Mutations in a minibinder against an Acinetobacter DUF1642 protein

The target is a DUF1642 domain-containing protein from Acinetobacter.

Target sequence: MKKFKMIWMERVVDHEGDTLHHEEKSQIIEAENEDAACDQWEKENEHNEYQNGLNDVVEVIETPLFDKKIFLDMPDGLTYAVPVEVIARNRAEHYKNEFNDDLGESLREDTIPLFLDNDYEIKDWARNNMNWSDVKDKAITLKKKIDSDEYQEVWVNGEMKIT

Starting binder sequence: YQLVVIYRELSDGSIVTVTSLYHPDKARLIVRVLVRDLDGRSVEHRVLAPLAPGSRLEVRLPARDPDGELLGVAIVDNRVVDGRLVVRAEVEEA

Backbone model:
Amino acid sequence: MKKFKMIWMERVVDHEGDTLHHEEKSQIIEAENEDAACDQWEKENEHNEYQNGLNDVVEVIETPLFDKKIFLDMPDGLTYAVPVEVIARNRAEHYKNEFNDDLGESLREDTIPLFLDNDYEIKDWARNNMNWSDVKDKAITLKKKIDSDEYQEVWVNGEMKIT
Amino acid sequence: YQLVVIYRELSDGSIVTVTSLYHPDKARLIVRVLVRDLDGRSVEHRVLAPLAPGSRLEVRLPARDPDGELLGVAIVDNRVVDGRLVVRAEVEEA
């Protein structure tokens, strides 16, 4: 039995039935394969009039690798954290045809073992096979928390220009 | 699983990376031979094979240009000794 995260959208409506916005929902289904997970999801959700079908089905794979992040200091002065899971799934997708188009097997049998305790291979794949545009939507921006006393110190002692 | 990574440098500065990944529960071996030159260009060869005693793979390293001359041959010997994967990789340059 495998775990699948089912992801879909539901309409949020006002008292007159007009759509206000859509809300992302998710559910974990245990099944033998993706097709069985989709069938079960449809059975459990066939009477939900506000859902508009599945947007995504993602196999949940538990590994310490997916707790790791790549940290980058970018030119905007911010630090970004890119989940290694994004890198791993990209590589596994590239090779999944060697695993009967089963992304979970490509991850379990190839990419996860290669990347565990091997940061060089993670960075090598990221740098040579992916672009920033492939990861930016999944990157987390980290803001350094600045002590309020540091603002006052610059105000008192920092250089001021009037023009 | 068990993973062995071996690096070899060719005379032109290219790096050959040999990766043997062994899954004993499936008796499966994944062998990757990756050649990356100083410009970052690469050629990769992958083999998924059942592991057998004395398993030896010859991997031809083709030139990236269409002239067709081989860069060499990577010889990868994979064995299981006392339950552990032991890998020997040699590169014979053309």
């Amino acid at each position: 039995m495998k775990k699948f995260k089912m992801i879909w959208m539901e309409r949020v409506v006002d008292h007159e039935g007009d759509t206000l916005h859509h809300e992302e929902k998710s559910q974990i289904i245990e099944a033998e394969n993706e097709d069985a997970a989709c069938d079960q999801w449809e059975k459990e959700n066939e009477h939900n009039e506000y859902q508009n079908g599945l947007n995504d089905v993602v196999e949940v794979i538990e590994t310490p690798l997916f707790d790791k992040k790549i940290f980058l200091d970018m030119p905007d002065g911010l630090t970004y954290a890119v989940p290694v899971e994004v890198i791993a799934r990209n590589r596994a997708e590239h090779y999944k045809n060697e695993f009967n188009d089963d992304l979970g097997e490509s991850l379990r049998e190839d990419t996860i073992p290669l990347f565990l305790d091997n940061d060089y291979e993670i960075k090598d794949w990221a740098r040579n096979n992916m672009n920033w545009s492939d990861v930016k939507d999944k990157a987390i921006t980290l803001k350094k928390k600045i002590d309020s006393d540091e603002y006052q110190e610059v105000w008192v002692n920092g250089e001021m220009k009037i023009t | 699983y068990q993973l062995v990574v071996i690096y070899r440098e060719l005379s032109d500065g290219s790096i050959v990376t040999v990766t043997s990944l062994y899954h004993p529960d499936k008796a499966r071996l994944i062998v990757r031979v990756l050649v990356r030159d100083l410009d970052g260009r690469s050629v990769e060869h992958r083999v998924l094979a059942p592991l057998a005693p004395g398993s030896r793979l010859e991997v031809r390293l083709p030139a990236r240009d269409p002239d067709g001359e081989l860069l060499g041959v990577a010889i990868v010997d994979n064995r299981v000794v006392d339950g552990r994967l032991v890998v020997r990789a040699e590169v014979e340059e053309a």

All structures and mutation effects described here are computed predictions, not measurements.

1. With the starting design as the baseline, suppose someone swaps in R46E. Would that be an upgrade for binding? No, a large predicted downgrade. In the baseline, R46 on the binder's fourth strand rests against target Y95 and forms salt bridges with target E98 and D110, despite lying near the target's positive R91. The glutamate variant cannot be placed reliably on the target, plausibly because its negative charge is repelled by those acidic residues.

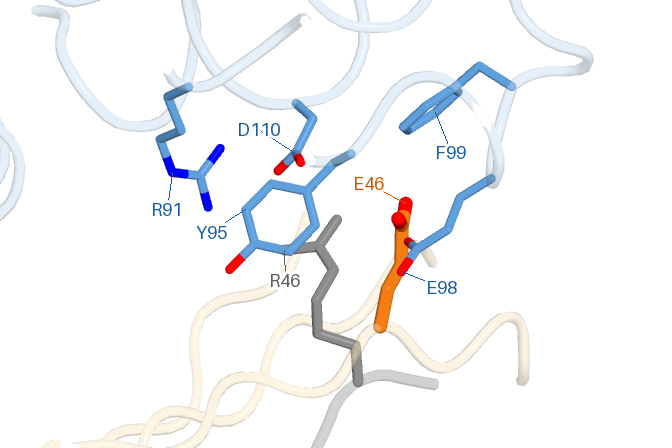
R46E laid onto the baseline pose, with the old side chain in gray, the new one in orange and target R91, Y95, E98, F99 and D110 in blue. Dashes in these pictures mark polar contacts in a single prediction; the text counts only contacts that most of the models share.

2. Does L21Y/I30L help or hurt? It hurts predicted binding badly. Binder L21, on the second strand, lies against target D110 and P113, while binder I30, on the third, meets target F99 and D110. The variant has no dependable bound structure. Both mutations alter side-chain shape near target D110, but this trial cannot divide the blame.

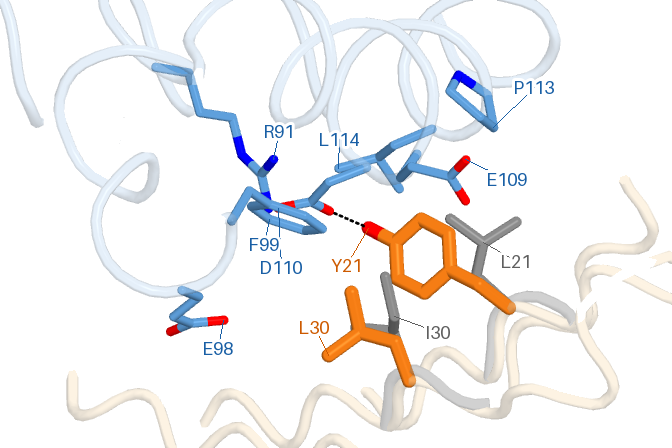
L21Y/I30L among target residues including F99, D110 and P113.

3. Does Y7W/L48K make a better binder, a worse binder or an equivalent one? A far worse binder, as modelled. Binder Y7, on the first strand, only grazes target Y120 and E121, whereas binder L48, on the fourth, sits against target E98 and F99. No convincing complex emerges after the change. Lysine may be a poor partner for the phenylalanine ring, though the bulkier tryptophan could also be responsible.

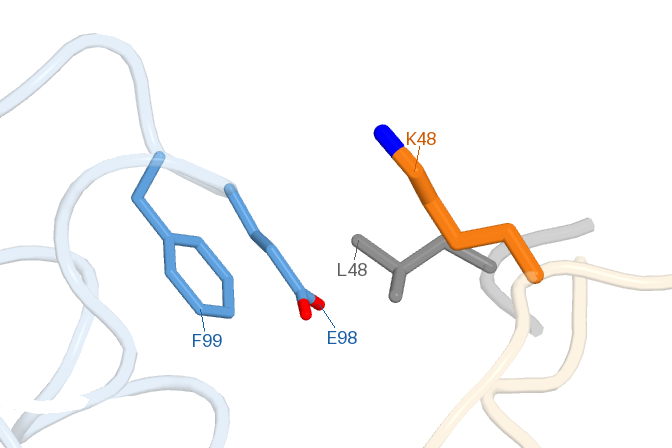
L48K beside target E98 and F99.

4. Is H23K predicted to strengthen or weaken binding? It is predicted to weaken it greatly. H23, in a binder loop, leans on target E109 and hydrogen-bonds to both its backbone and its side chain. Lysine would seem to suit a glutamate, yet the variant's placement becomes uncertain. The position probably depends on the shape and hydrogen-bonding geometry of the histidine ring, which a flexible positive chain cannot copy.

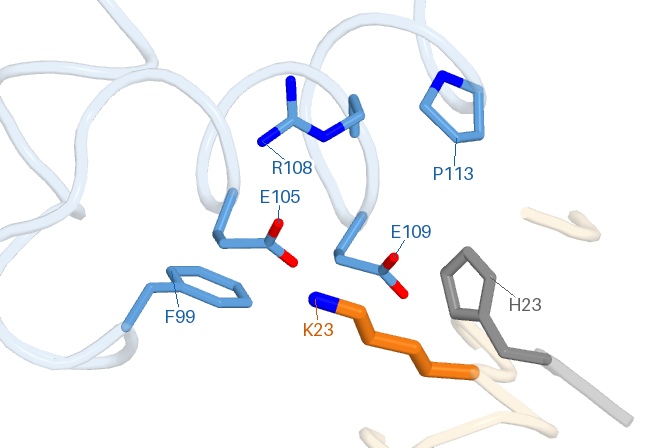
H23K laid onto the baseline pose, near target E105, R108 and E109.

5. Suppose R46K goes in. Is that an upgrade? No, the prediction is more of a wash, and the baseline keeps R46. Unlike arginine, lysine holds no consistent contact with the target. Elsewhere, binder L48 leaves target E98 and F99, and binder R32 trades its salt bridge to target E121 for contact with target Y95. Binder Y7 gains a hydrogen bond to target E121, and binder R28 a salt bridge to target E105. These gains may offset the losses, suggesting that arginine's salt bridges at position 46 are dispensable.

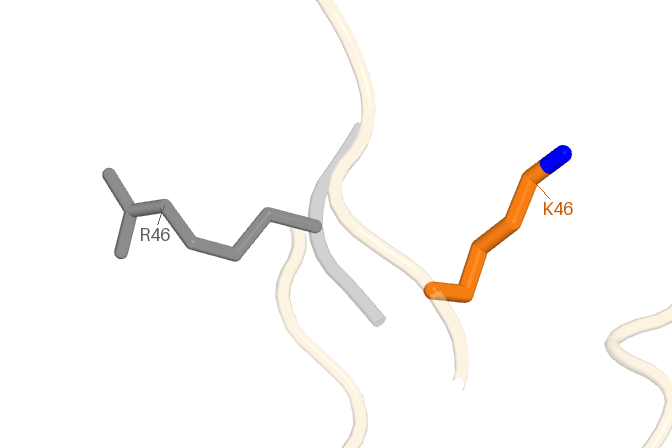
R46K with the old binder laid onto the new pose, where no target residue is near enough to be drawn.

6. Does Y1R/K26Y help or hurt? It hurts severely in the prediction. Both positions lie in binder loops, where Y1 contacts target P113 and K26 forms salt bridges with target E105 and E109. The variant finds no trustworthy binding position. Removing a positive charge beside those glutamates is a plausible cause, but the effect of Y1R cannot be separated from it.

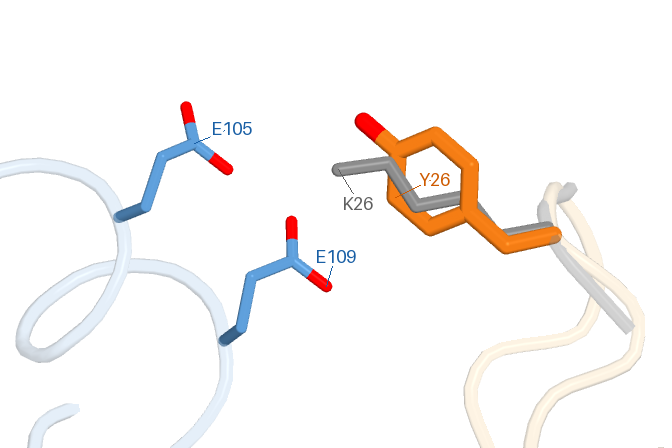
K26Y laid onto the baseline pose, beside target E105 and E109.

7. Is H23K/R46V a better, worse or equivalent binder? A much worse one, by prediction. The pair removes the histidine that hydrogen-bonds to target E109 and the arginine that reaches target Y95, E98 and D110, leaving the bound arrangement unresolved. Since H23K is very damaging alone, this says little about valine at binder position 46.

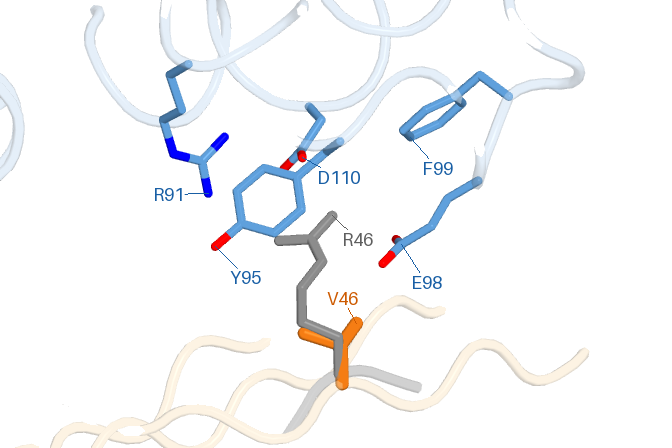
R46V laid onto the baseline pose, among target R91, Y95, E98, F99 and D110.

8. Is I30H expected to strengthen or weaken binding? It is expected to weaken it sharply. Binder I30 offers a branched, nonpolar surface to target F99 and D110, and with histidine there is no reliable complex to inspect. A flat, polar ring probably fits this spot less well.

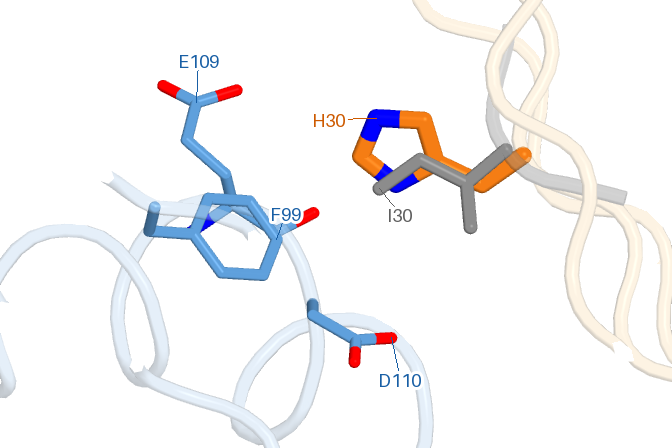
I30H beside target F99, E109 and D110.

9. Suppose the mutation is I30Y. Would that be an upgrade? No, a steep predicted downgrade. Tyrosine could in principle stack with target F99, which the binder's isoleucine touches, but this variant also lacks a credible docked structure. The poor showing of both rings suggests that the space beside target F99 and D110 prefers isoleucine's compact shape.

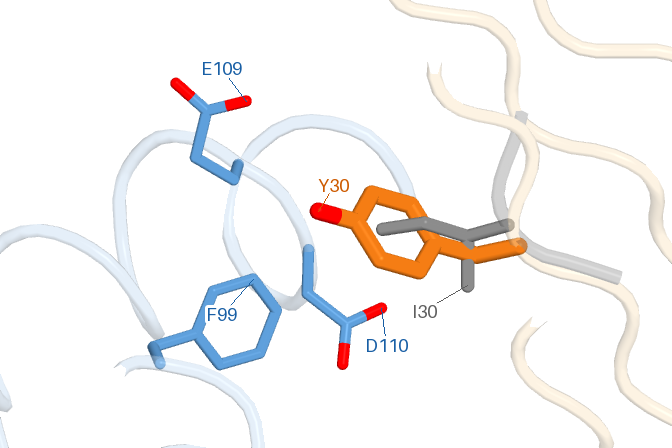
I30Y beside target F99, E109 and D110.

10. Does L21Y alone help or hurt? It helps predicted binding, and this variant becomes the baseline. Leucine touches target D110 and P113; tyrosine gives up the proline but stays against D110 and hydrogen-bonds to it. Binder R32 also gains contact with target L114, and binder R36 now touches and hydrogen-bonds to target Y120. These additions may explain the gain. The result points to I30L, alone or in combination, as the trouble in trial 2.

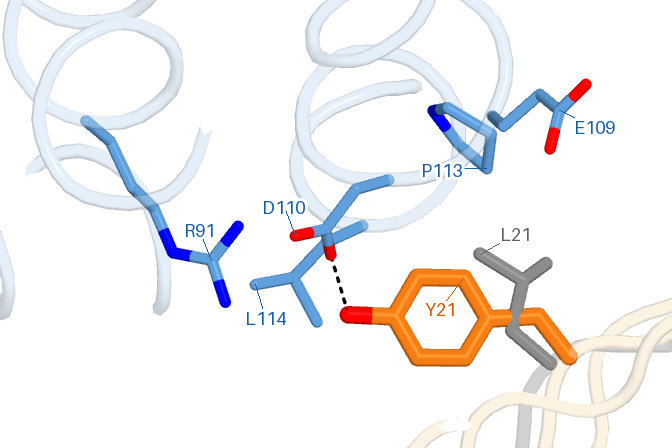
L21Y among target R91, E109, D110, P113 and L114.

11. Does L48M give a better, worse or equivalent binder? A far worse binder is predicted. Binder L48 lies against target E98 and F99, while methionine keeps only F99, and binder I30 loses its contact with target D110. Leucine's branched end may fill this patch better than a flexible, unbranched chain, although such modest contact changes hardly explain the size of the drop.

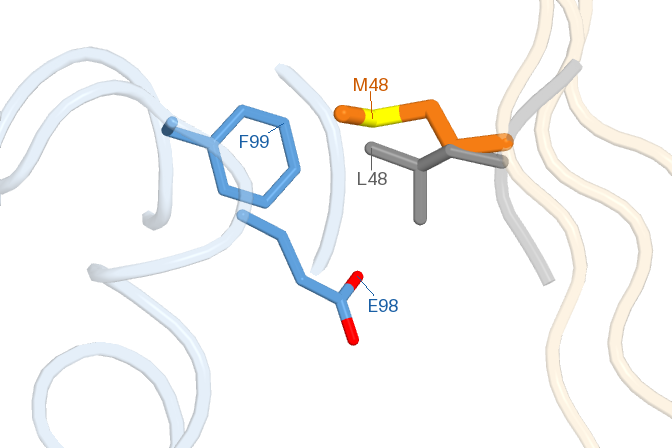
L48M beside target E98 and F99.

12. Is L34K predicted to strengthen or weaken binding? To weaken it, by a wide margin. L34, on the binder's third strand, only brushes target Y120 and D124. A lysine near that aspartate looks reasonable, yet the variant has no well-defined position on the target. The faint original contacts do not account for this; leucine may instead support the binder's own sheet.

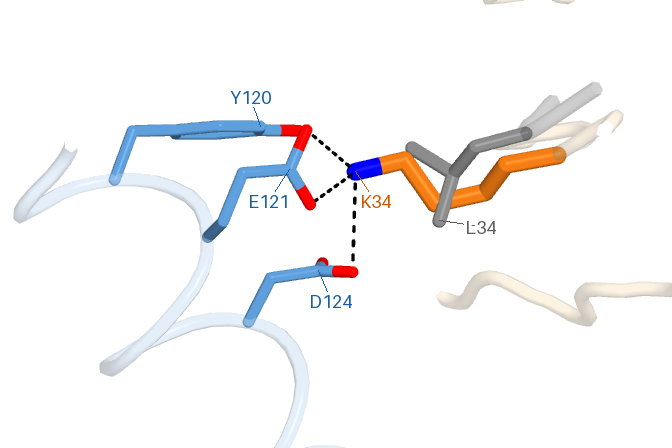
L34K near target Y120, E121 and D124.

13. Suppose someone introduces Y1V/Y21L. Is that an upgrade? Yes, a predicted upgrade, and it becomes the baseline. Binder V1 touches target P113, as the tyrosine does before the change. Restoring binder L21 trades the hydrogen bond to target D110 for renewed contact with P113, and binder L48 loses target F99. These contacts offer no clear reason for the gain. However, the design now differs from the start only by Y1V, so valine is favored over tyrosine in that setting. V1 together with Y21 is untested.

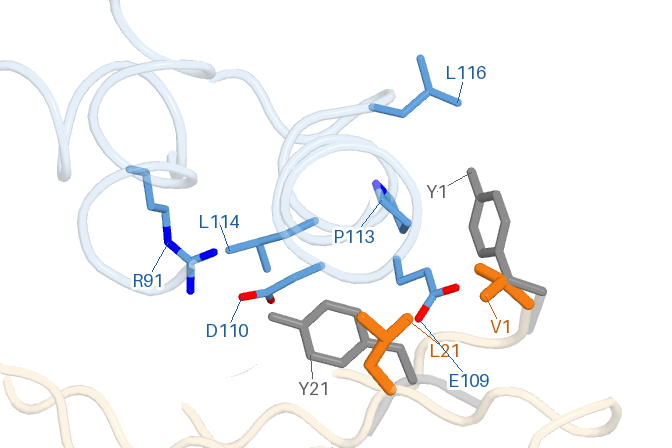
Y1V/Y21L among target residues including D110, P113 and L114.

14. Does R46I help or hurt? It helps, according to the prediction, and joins the baseline. Isoleucine gives up arginine's salt bridges to target E98 and D110 and nestles against target Y95, E98 and F99. A nonpolar side chain probably suits these aromatic rings, and it removes a positive charge from beside target R91. Binder L3 gains contact with target D117, binder I30 with target E109, and binder E44 adds a backbone hydrogen bond with target Y95. In exchange, binder L21 loses target D110, and binder G40 its backbone hydrogen bond with target N128.

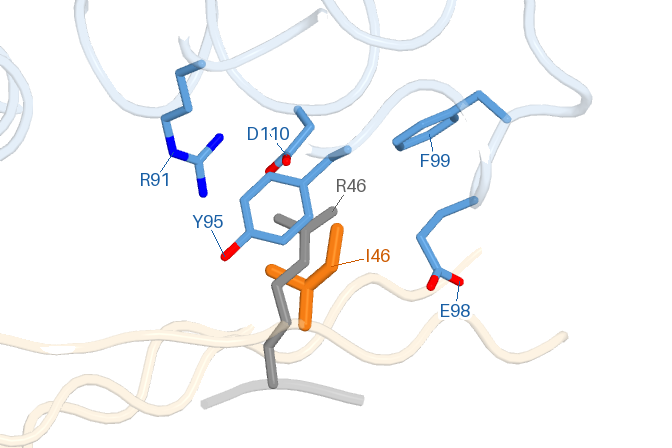
R46I among target R91, Y95, E98, F99 and D110.

15. Is the K26N variant a better binder, a worse one or equivalent? A worse binder, as computed. The binder's loop lysine forms salt bridges with target E105 and E109, whereas the shorter, neutral asparagine only skims E109. Binder I46 also loses contact with target E98. This acidic patch appears to reward a long, positively charged side chain.

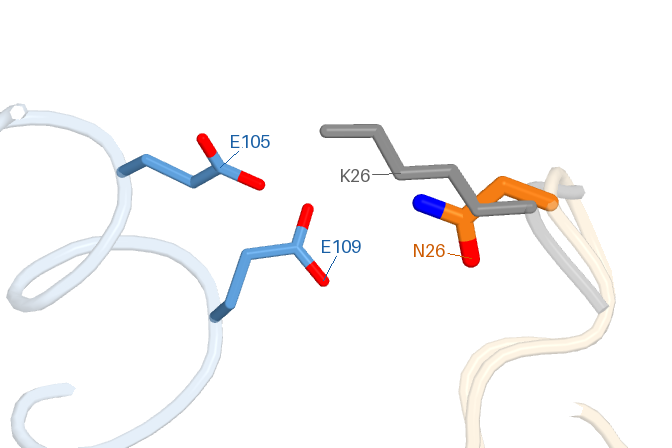
K26N beside target E105 and E109.

16. Is L34K/G40T expected to strengthen or weaken binding? It is expected to weaken it greatly. Binder K34 forms salt bridges with target E121 and D124, which leucine scarcely reaches. On the binder's fourth strand, G40 lightly touches target N128, while T40 has no stable partner. Binder L3 shifts from target D117 to L114, binder R32 shifts from target L114 to Y95, and target D110 meets binder L21 in place of I30. L34K is harmful alone in trial 12, so G40T need not be the cause. New salt bridges do not guarantee a better design.

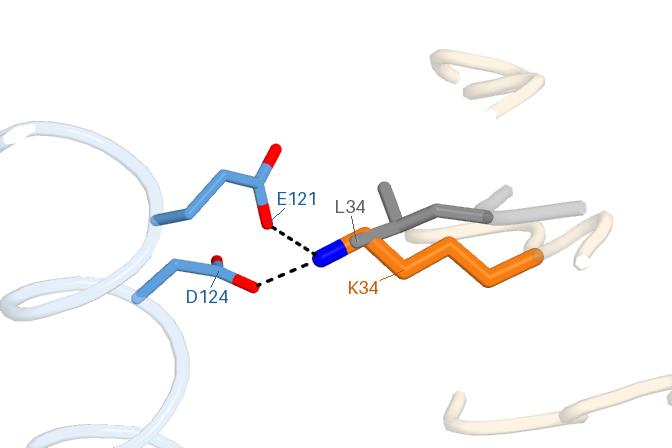
L34K beside target E121 and D124.

17. Suppose L3H is swapped in. Would that be an upgrade? No, a predicted downgrade. L3, on the binder's first strand, rests against target D117. Histidine loses that contact and makes only a glancing one with target P113, so the ring seems to surrender leucine's fit without earning a hydrogen bond in return.

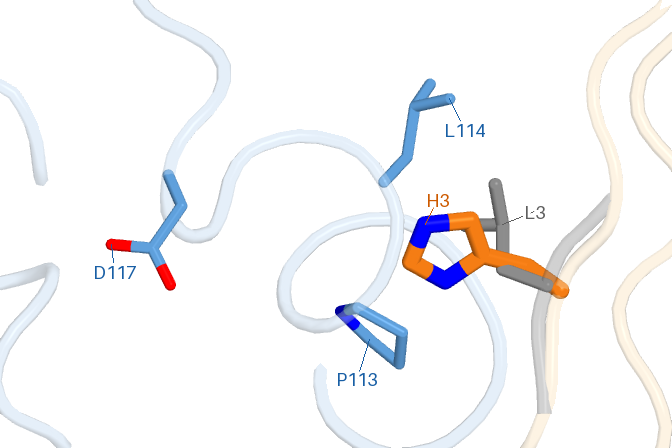
L3H near target P113, L114 and D117.

18. Does R41H help or hurt? It hurts modelled binding badly. R41, on the binder's fourth strand, has only marginal contact with target N128, yet the histidine variant cannot be docked with any certainty. The interface contacts do not explain the loss.

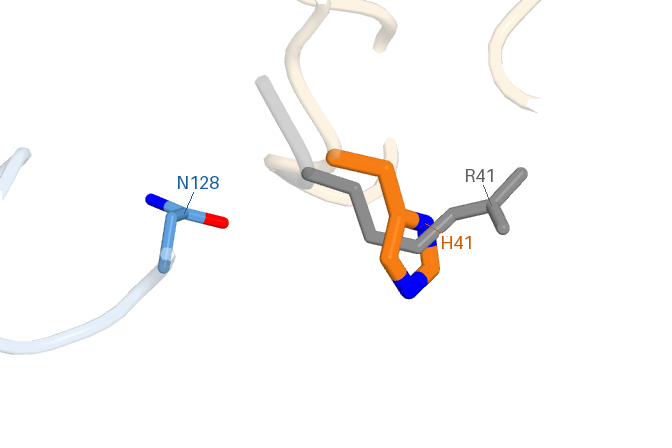
R41H laid onto the baseline pose, near target N128.

The best design overall is the baseline from trial 14, which carries Y1V/R46I relative to the start. It is predicted to bind far better than the starting design, and its interface is modelled with confidence.

Final binder sequence: VQLVVIYRELSDGSIVTVTSLYHPDKARLIVRVLVRDLDGRSVEHIVLAPLAPGSRLEVRLPARDPDGELLGVAIVDNRVVDGRLVVRAEVEEA

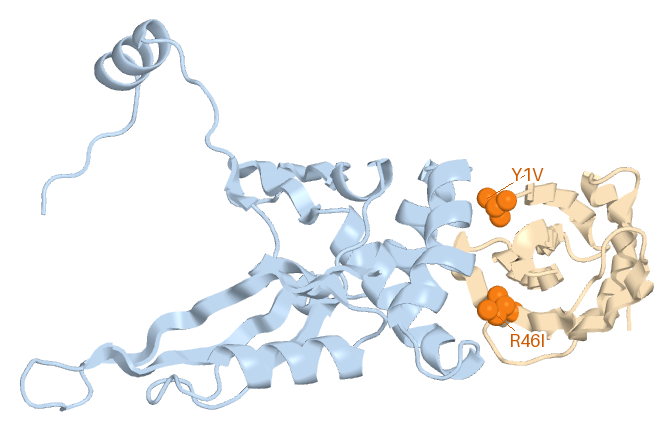
The whole final complex, with the target in pale blue, the binder in pale orange and the side chains changed by Y1V/R46I as orange spheres.

Against this largely helical, acidic site, the predictions favor branched nonpolar side chains around target Y95, E98 and F99, supplied by binder I30, I46 and L48. Binder L3 and L21 add contact with target D117 and P113, respectively. Tyrosine also serves at binder position 21, at least alongside Y1, while valine is preferred to tyrosine at position 1.

Among polar residues, the predictions favor binder H23 for hydrogen bonding to the backbone of target E109, and a positive K26 for target E105 and E109. In the final model, binder R32 also pairs with target E121, binder R36 with target Y120 and D124, binder S42 with target D124 and N128, and binder E44 with target R91, Y95 and W125, though no trial tests these positions.

On the binder, the predictions disfavor a negative charge at 46, rings at 30, methionine at 48, asparagine at 26, histidine at 3 or 41, and lysine at 23 or 34. Acidic as the target is, a close fit appears to matter more than extra positive charge.